Mutating a helical minibinder against a bacterial membrane protein

The target, an integral membrane protein from the Terrabacteria group: MSRGRMEAFSDGVLAIVITIMVLKLNAPKDLTLDAVKEVFPTFLAYILSFIYVGIYWANHHHLINMTDSVSGRLLWKNLHWIFWMSLIPMATEWMGLNPYKSLPALFYGIILFMCAVSYNIVQAEVIKI

The starting binder, 75 residues long: DDDDIEEMQAEVFEMMAAVFAKLFKAFGDIFDDDDDDDSFIDTIAFILLTFVMALMQQKYIQKLYKEKQKEKEEN

This is the structural model for those sequences.
């Protein structure tokens, strides 16, 4: 697989991740303050996750453009990173539906932490080359 | 300067590991809906540290990318 195809695949997955998160947003059911308060935490969680995904989208772009070749090792490490990134929509929804609860926030933090760890693994492979 | 960025990344990972270990000890309380303010605050701190790490990783890779482009231009 060429570098361009691996980047295009990764970009495609991240675009799907963002789309899934947006599709899970619900408009308030009526014009009351209570209806708005009900959906607001989900919207905030979406904004937070969008920023995080955007940071890694830009990071990944620069990282992949530092190499001209894609080894089988790099491809699998990149897929490992995509796996953790693809879990962000579920973690975002759970935290947004349960604001101020420690368990959904902990799960969200673990997913983001693993995104950082897996990114470093990809980075180490690219820089080694 | 590069050493400063790498040292700061290691410090942030160490802080994340410490916060996670504290949260892991409290895991049973968190899971049983026996939350307290300390567990929630530690969880928020953990999330904030992941964003700090992501931004530090961004700064690091942008620097390396710019250095690689300078080398190409000089050759």
């Amino acid at each position: 697989m060429s570098r361009g195809r691996m980047e295009a695949f990764s970009d495609g997955v991240l675009a799907i991740v963002i789309t899934i998160m947006v599709l899970k947003l619900n408009a308030p059911k009526d014009l009351t303050l209570d209806a708005v308060k009900e959906v607001f935490p989900t919207f905030l969680a979406y904004i937070l996750s969008f920023i995080y995904v955007g940071i890694y989208w830009a990071n990944h772009h620069h990282l992949i453009n530092m190499t001209d070749s894609v080894s089988g090792r790099l491809l699998w490490k990149n897929l490992h990173w995509i796996f953790w990134m693809s879990l962000i929509p579920m973690a975002t929804e759970w935290m947004g539906l349960n604001p101020y609860k420690s368990l959904p926030a902990l799960f969200y933090g673990i997913i983001l932490f693993m995104c950082a760890v897996s990114y470093n693994i990809v980075q180490a492979e690219v820089i080694k080359i | 300067d590069d050493d400063d960025i790498e040292e700061m990344q290691a410090e942030v990972f160490e802080m994340m590991a410490a916060v996670f270990a504290k949260l892991f000890k409290a895991f049973g309380d968190i899971f049983d809906d026996d939350d307290d303010d300390d567990s929630f605050i530690d969880t928020i701190a953990f999330i904030l540290l992941t964003f700090v790490m992501a931004l530090m990783q961004q700064k690091y890779i942008q620097k390396l990318y710019k250095e690689k482009q300078k080398e190409k231009e000089e050759n």

The site is mostly helical. Target L48, Y52, L106, I110, L112 and F113 form a greasy middle, flanked by Y100, K101 and S102 at one end and N59, H62 and Q123 at the other. All structures and binding effects here are computed, so experiments might tell a different story. Mutations always refer to the binder, and the starting design is the current lead until a mutant beats it.

1. Problem: What happens when the second helix takes F to Y at position 40, I to L at 47 and Y to P at 65? Solution: The mutant is predicted to bind far worse. In the current lead, these residues meet target Y100, Y108 and H62, respectively, but the mutant cannot be placed reliably. Proline may disrupt the helix, although its effect is not isolated.

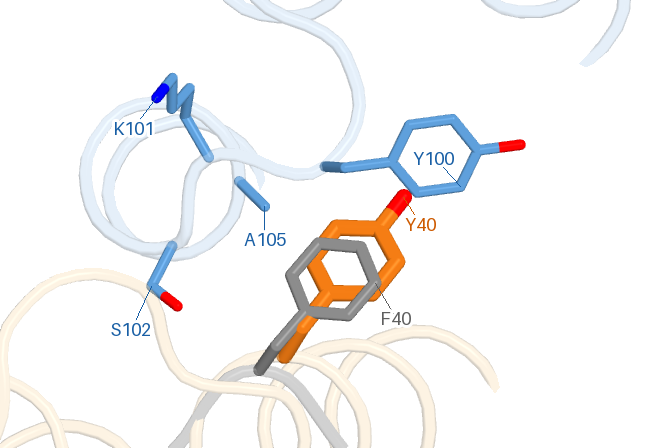
F to Y at position 40 near target Y100, K101 and S102, with the old side chain gray, the new one orange and target residues blue. Only one of the repeated predictions is pictured each time, with dashes for its possible hydrogen bonds; the discussion ignores those that don't recur across predictions.

2. Problem: How does T to V at position 50, midway along the second helix, fare? Solution: It is predicted to bind better and becomes the current lead. Valine keeps threonine's contacts with target L112 and F113 and adds Y52, while first-helix contacts rearrange. Replacing a hydroxyl with a methyl probably suits these greasy surroundings without demanding much more room.

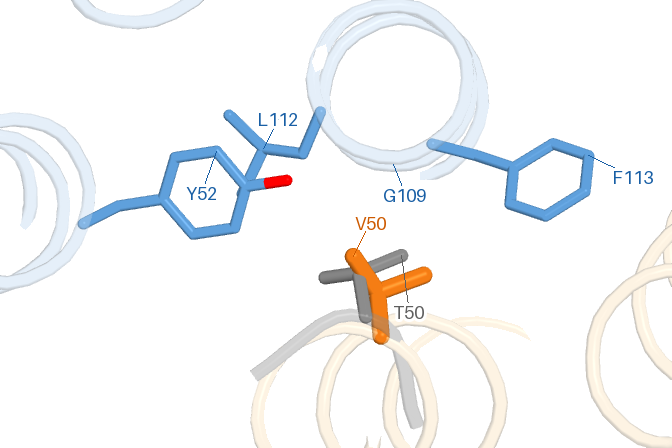
T to V at position 50, with target Y52, L112 and F113.

3. Problem: What follows from I to L at position 30 in the first helix, with S to V at 39 and Q to F at 58 in the second? Solution: Predicted binding is far worse. Binder L30 loses target L106, V39 cannot make serine's hydrogen bond to target S102, and F58 shifts from target I55 toward A58 and H62. Lost polarity or added bulk could be responsible.

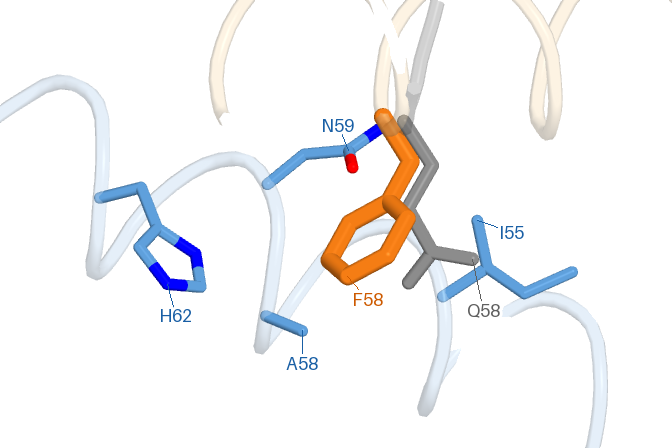
Q to F at position 58, with target I55, A58, N59 and H62.

4. Problem: What if three second-helix aromatics turn polar, through F to Q at position 46, Y to N at 60 and Y to T at 65? Solution: This mutant is expected to bind much worse, and its placement is uncertain. The original rings cover target L106 and I110, I127, and M66, respectively. Smaller polar groups presumably shield those hydrophobic residues poorly.

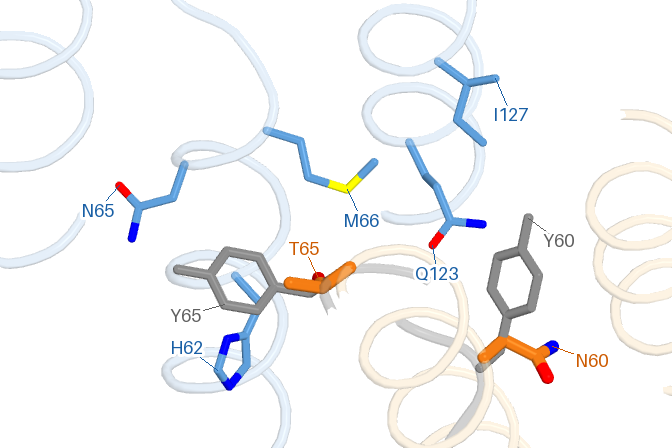
Y to T at position 65 and Y to N at 60, with target H62, M66, Q123 and I127.

5. Problem: How do F to L at position 27, A to S at 54 and Q to R at 57, spanning both helices, combine? Solution: They give far worse predicted binding, with no dependable pose. In the current lead, F27 rests on target L106, A54 sits against target Y52 and Y56, and Q57 hydrogen bonds to that same Y56. Arginine's length and charge may fit badly there.

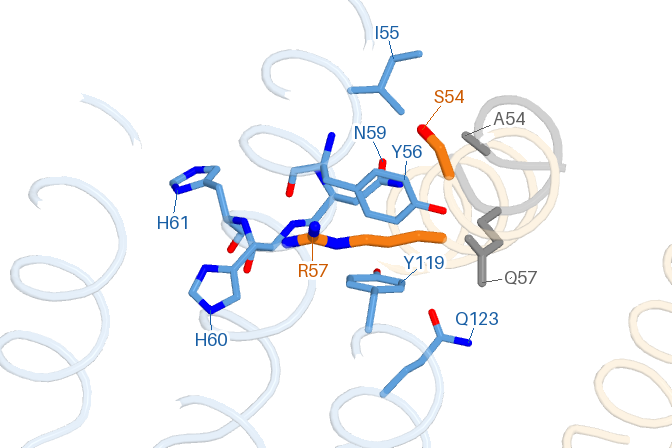
A to S at position 54 and Q to R at 57, overlaid on the earlier design's pose near target Y56, N59 and Y119.

6. Problem: What comes of D to A at position 35 in the loop, plus F to Y at 40 and F to L at 51? Solution: The mutant is predicted to bind far worse. Binder A35 gives up a hydrogen bond to target S102, and L51 only grazes the site, whereas F51 lies against target L48, Y52 and L112. Binder Y40 keeps phenylalanine's contacts, so the other mutations seem likelier causes.

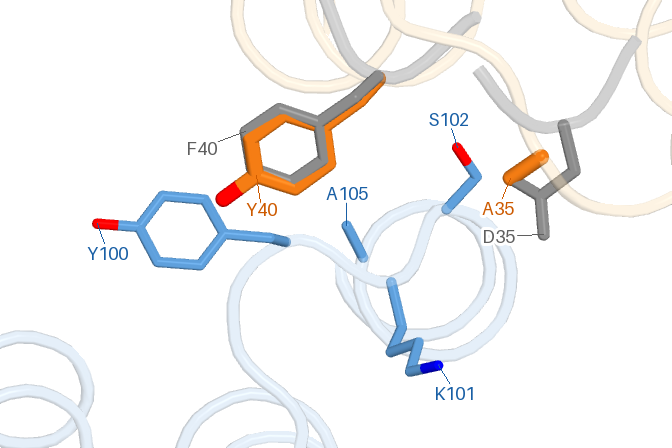
F to Y at position 40 and D to A at 35, with target Y100, K101 and S102.

7. Problem: What about T to E at position 43, I to L at 47 and K to M at 68, along the second helix? Solution: Modelled binding is much worse, and the new contacts are unresolved. Binder T43 and I47 originally share target A105, while K68 meets target M66. Burying glutamate's charge beside target A105 and L106 is a plausible cost.

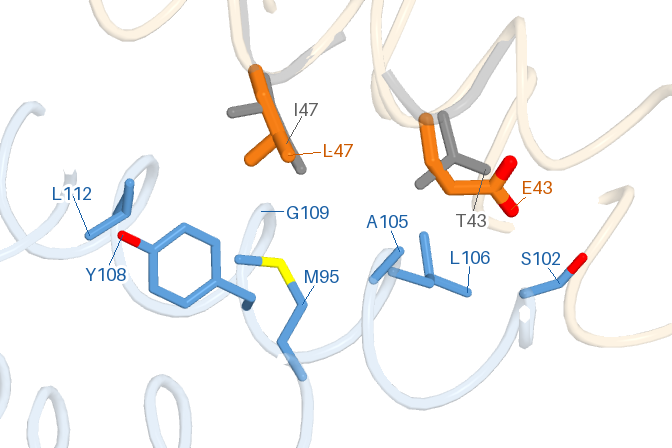
I to L at position 47 and T to E at 43, with target A105, L106 and Y108.

8. Problem: What does M to F at position 16, in the first helix, do alone? Solution: It makes predicted binding far worse. Methionine lies on target V117 and N120, but the ring moves to F113. Binder V19, L23 and S39 lose contacts, and gains elsewhere apparently do not compensate. A rigid ring may unsettle a fit that flexible methionine allows.

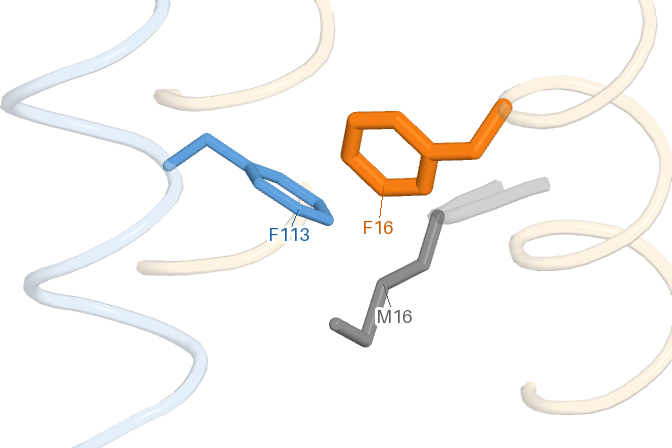
M to F at position 16 near target F113, with the old binder overlaid on the new pose.

9. Problem: How does the second helix respond to A to R at position 54? Solution: The mutant is predicted to bind far worse, with no trustworthy placement. Alanine tucks its methyl against target Y52 and Y56, where a long, charged side chain probably has no room.

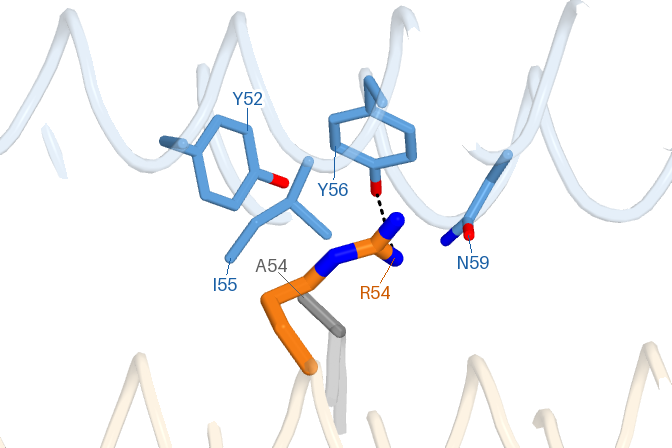
A to R at position 54, with target Y52, I55, Y56 and N59.

10. Problem: Late in the second helix, what is the effect of I to F at position 61, L to N at 64 and Y to I at 65? Solution: Much worse binding is predicted, and the pose is unclear. Binder I61 originally fits among target N59, H62 and L63, while binder L64 and Y65 share target M66. Crowding at 61 or lost hydrophobic cover at 64 could contribute.

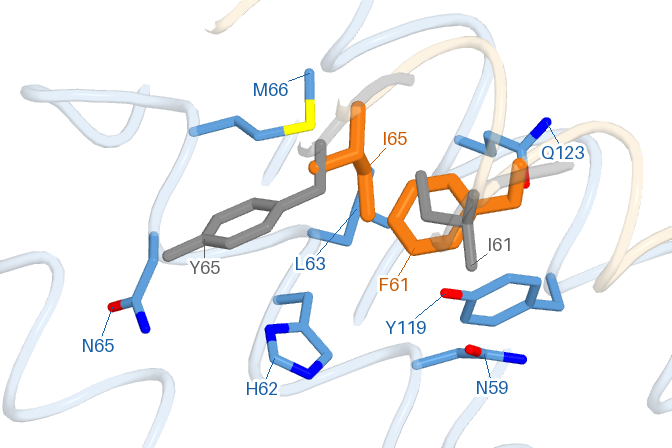
I to F at position 61 and Y to I at 65, with target N59, H62, L63 and M66.

11. Problem: Where do F to L at position 40, Q to H at 57 and Y to E at 60 take the design? Solution: It is expected to bind far worse, with no reliable pose to inspect. Binder F40 originally rests on target Y100 and K101. Histidine may miss glutamine's hydrogen bond to target Y56, and glutamate may poorly replace the ring against target Q123 and I127.

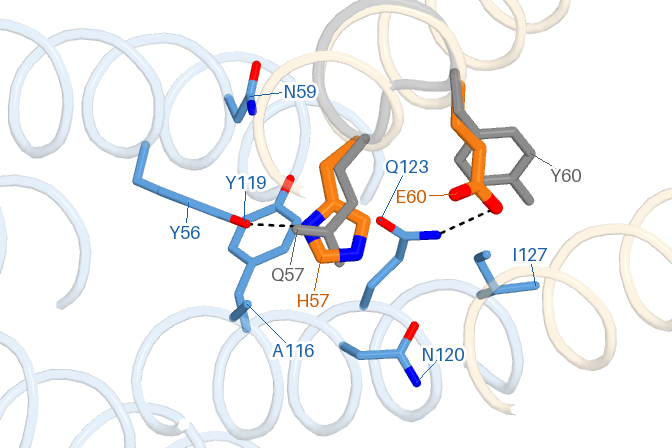
Q to H at position 57 and Y to E at 60, with target Y56, Y119, Q123 and I127.

12. Problem: What results from F to L at position 13, T to K at 43 and Q to H at 57? Solution: Computed binding is far worse, and the complex is poorly defined. Binder F13, in the first helix, only brushes target N120. Suspicion therefore falls on a charge beside target A105 and L106, or on disturbing the bond to target Y56.

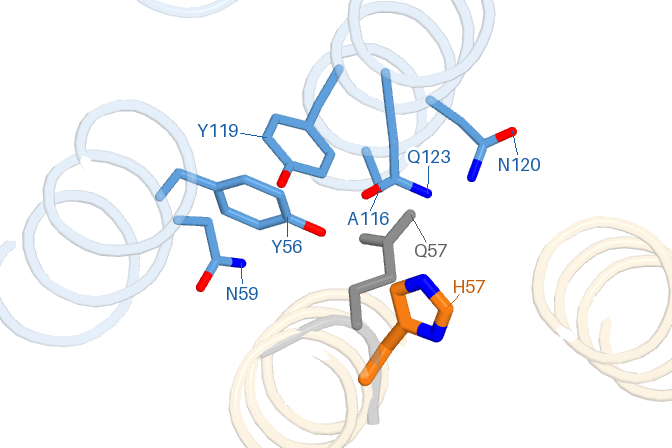
Q to H at position 57, overlaid on the earlier design's pose near target Y56, Y119 and N120.

13. Problem: How does the design fare with F to Y at position 46, I to E at 61 and Y to D at 65? Solution: It is predicted to bind far worse. Binder E61 gains hydrogen bonds to target Y119 and Q123, as does D65 to target H62, but Y46 loses its hold on target L106, G109 and I110. The polar bonds apparently cannot repay lost hydrophobic packing.

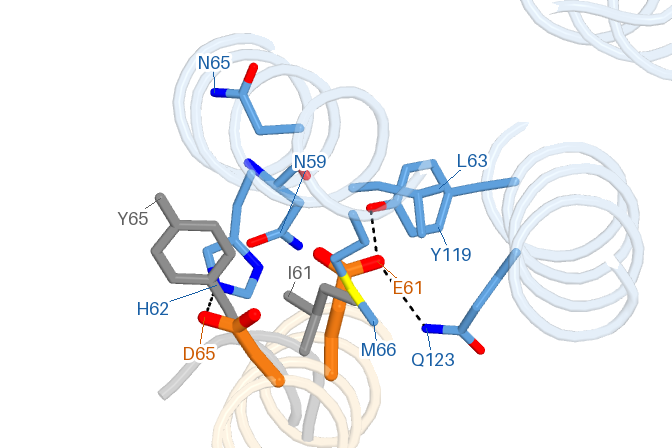
I to E at position 61 and Y to D at 65, with target H62, L63, Y119 and Q123.

14. Problem: What happens with L to M at position 23 in the first helix, plus F to L at 40 and Y to E at 65? Solution: Predicted binding is better, and all three join V50 in the current lead. Binder M23 keeps target I110 and adds F113, L40 retains target Y100, and E65 hydrogen bonds to target H62. No single mutation can take the credit. Still, L40's presence suggests that mutant 11 suffers mainly from its other mutations.

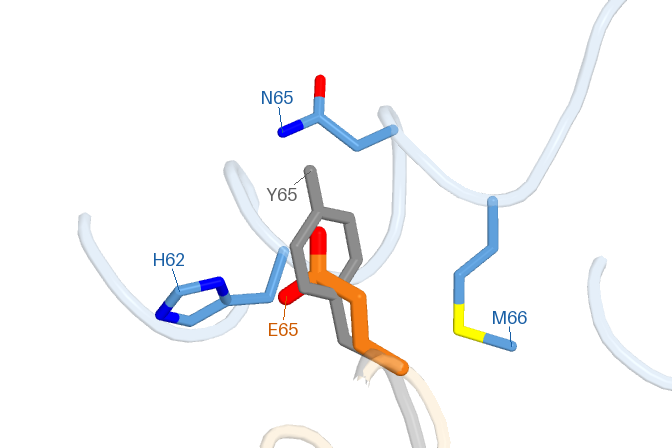
Y to E at position 65, with target H62, N65 and M66.

15. Problem: What does K to A at position 72, near the binder's end, do? Solution: Predicted binding is about the same, so the current lead keeps lysine. Neither side chain makes lasting contact with the target, which probably explains the indifference.

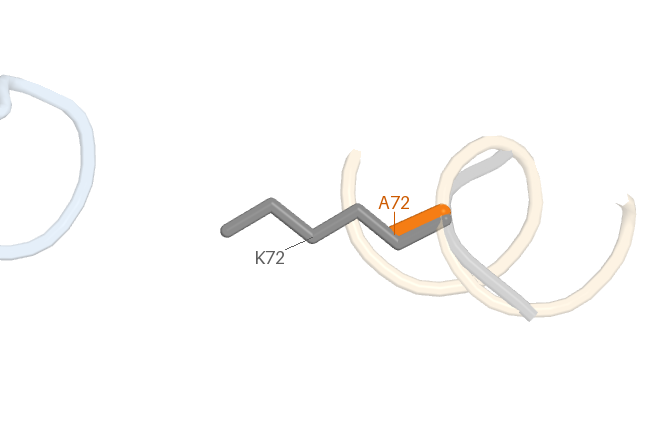
K to A at position 72, with no target residue near enough to draw.

16. Problem: What do D to E at position 36, T to S at 43 and Q to L at 62 do along the second helix? Solution: The mutant is predicted to bind better and becomes the current lead. Unlike the shorter aspartate, E36 hydrogen bonds to the side chain and backbone of target S102. Binder S43 also bonds to that backbone while staying against target A105 and L106, and L62 settles on target H62, which glutamine only skims. Together these seem to outweigh the bonds that binder S39 and L40 lose to target S102.

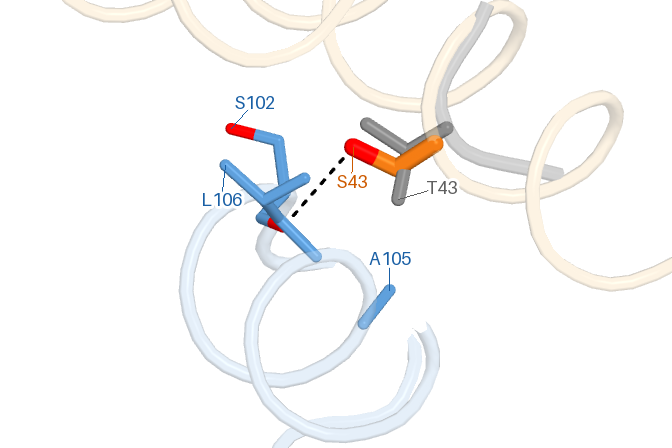
T to S at position 43, with target S102, A105 and L106.

The best design is mutant 16, which carries M23, E36, L40, S43, V50, L62 and E65. It is predicted to bind far better than the start, with a confidently modelled interface.

Its sequence: DDDDIEEMQAEVFEMMAAVFAKMFKAFGDIFDDDDEDDSLIDSIAFILLVFVMALMQQKYILKLEKEKQKEKEEN

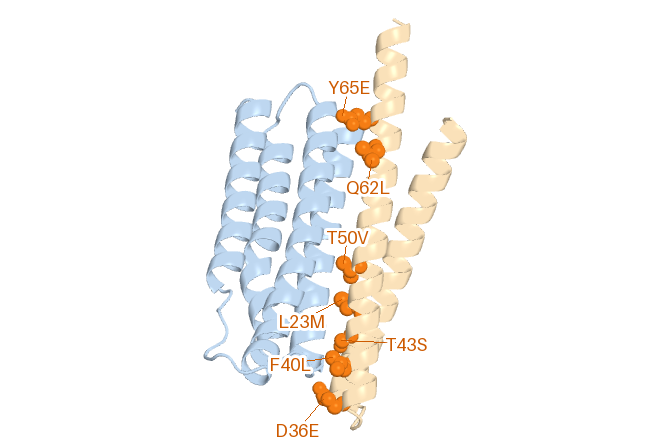
The whole final complex, with the target pale blue, the binder pale orange and side chains that differ from the start as orange spheres.

The predictions favor a hydrophobic center with polar anchors on either side. Valine at binder position 50, against target Y52, L112 and F113, has the clearest support. Around it, they favor flexible methionine at 16, small alanine at 54 and, on evidence from combined mutations, methionine at 23 and phenylalanine at 46 and 51. The favored anchors, also seen only in combination, are binder E36 and S43 at target S102, Q57 at target Y56, Q58 at target N59 and E65 at target H62, with binder Y60, I61 and L64 packing nearby. The predictions argue directly against phenylalanine at 16 and arginine at 54, and more tentatively against charges at 43 or 61, polar groups at 46 and proline within the second helix.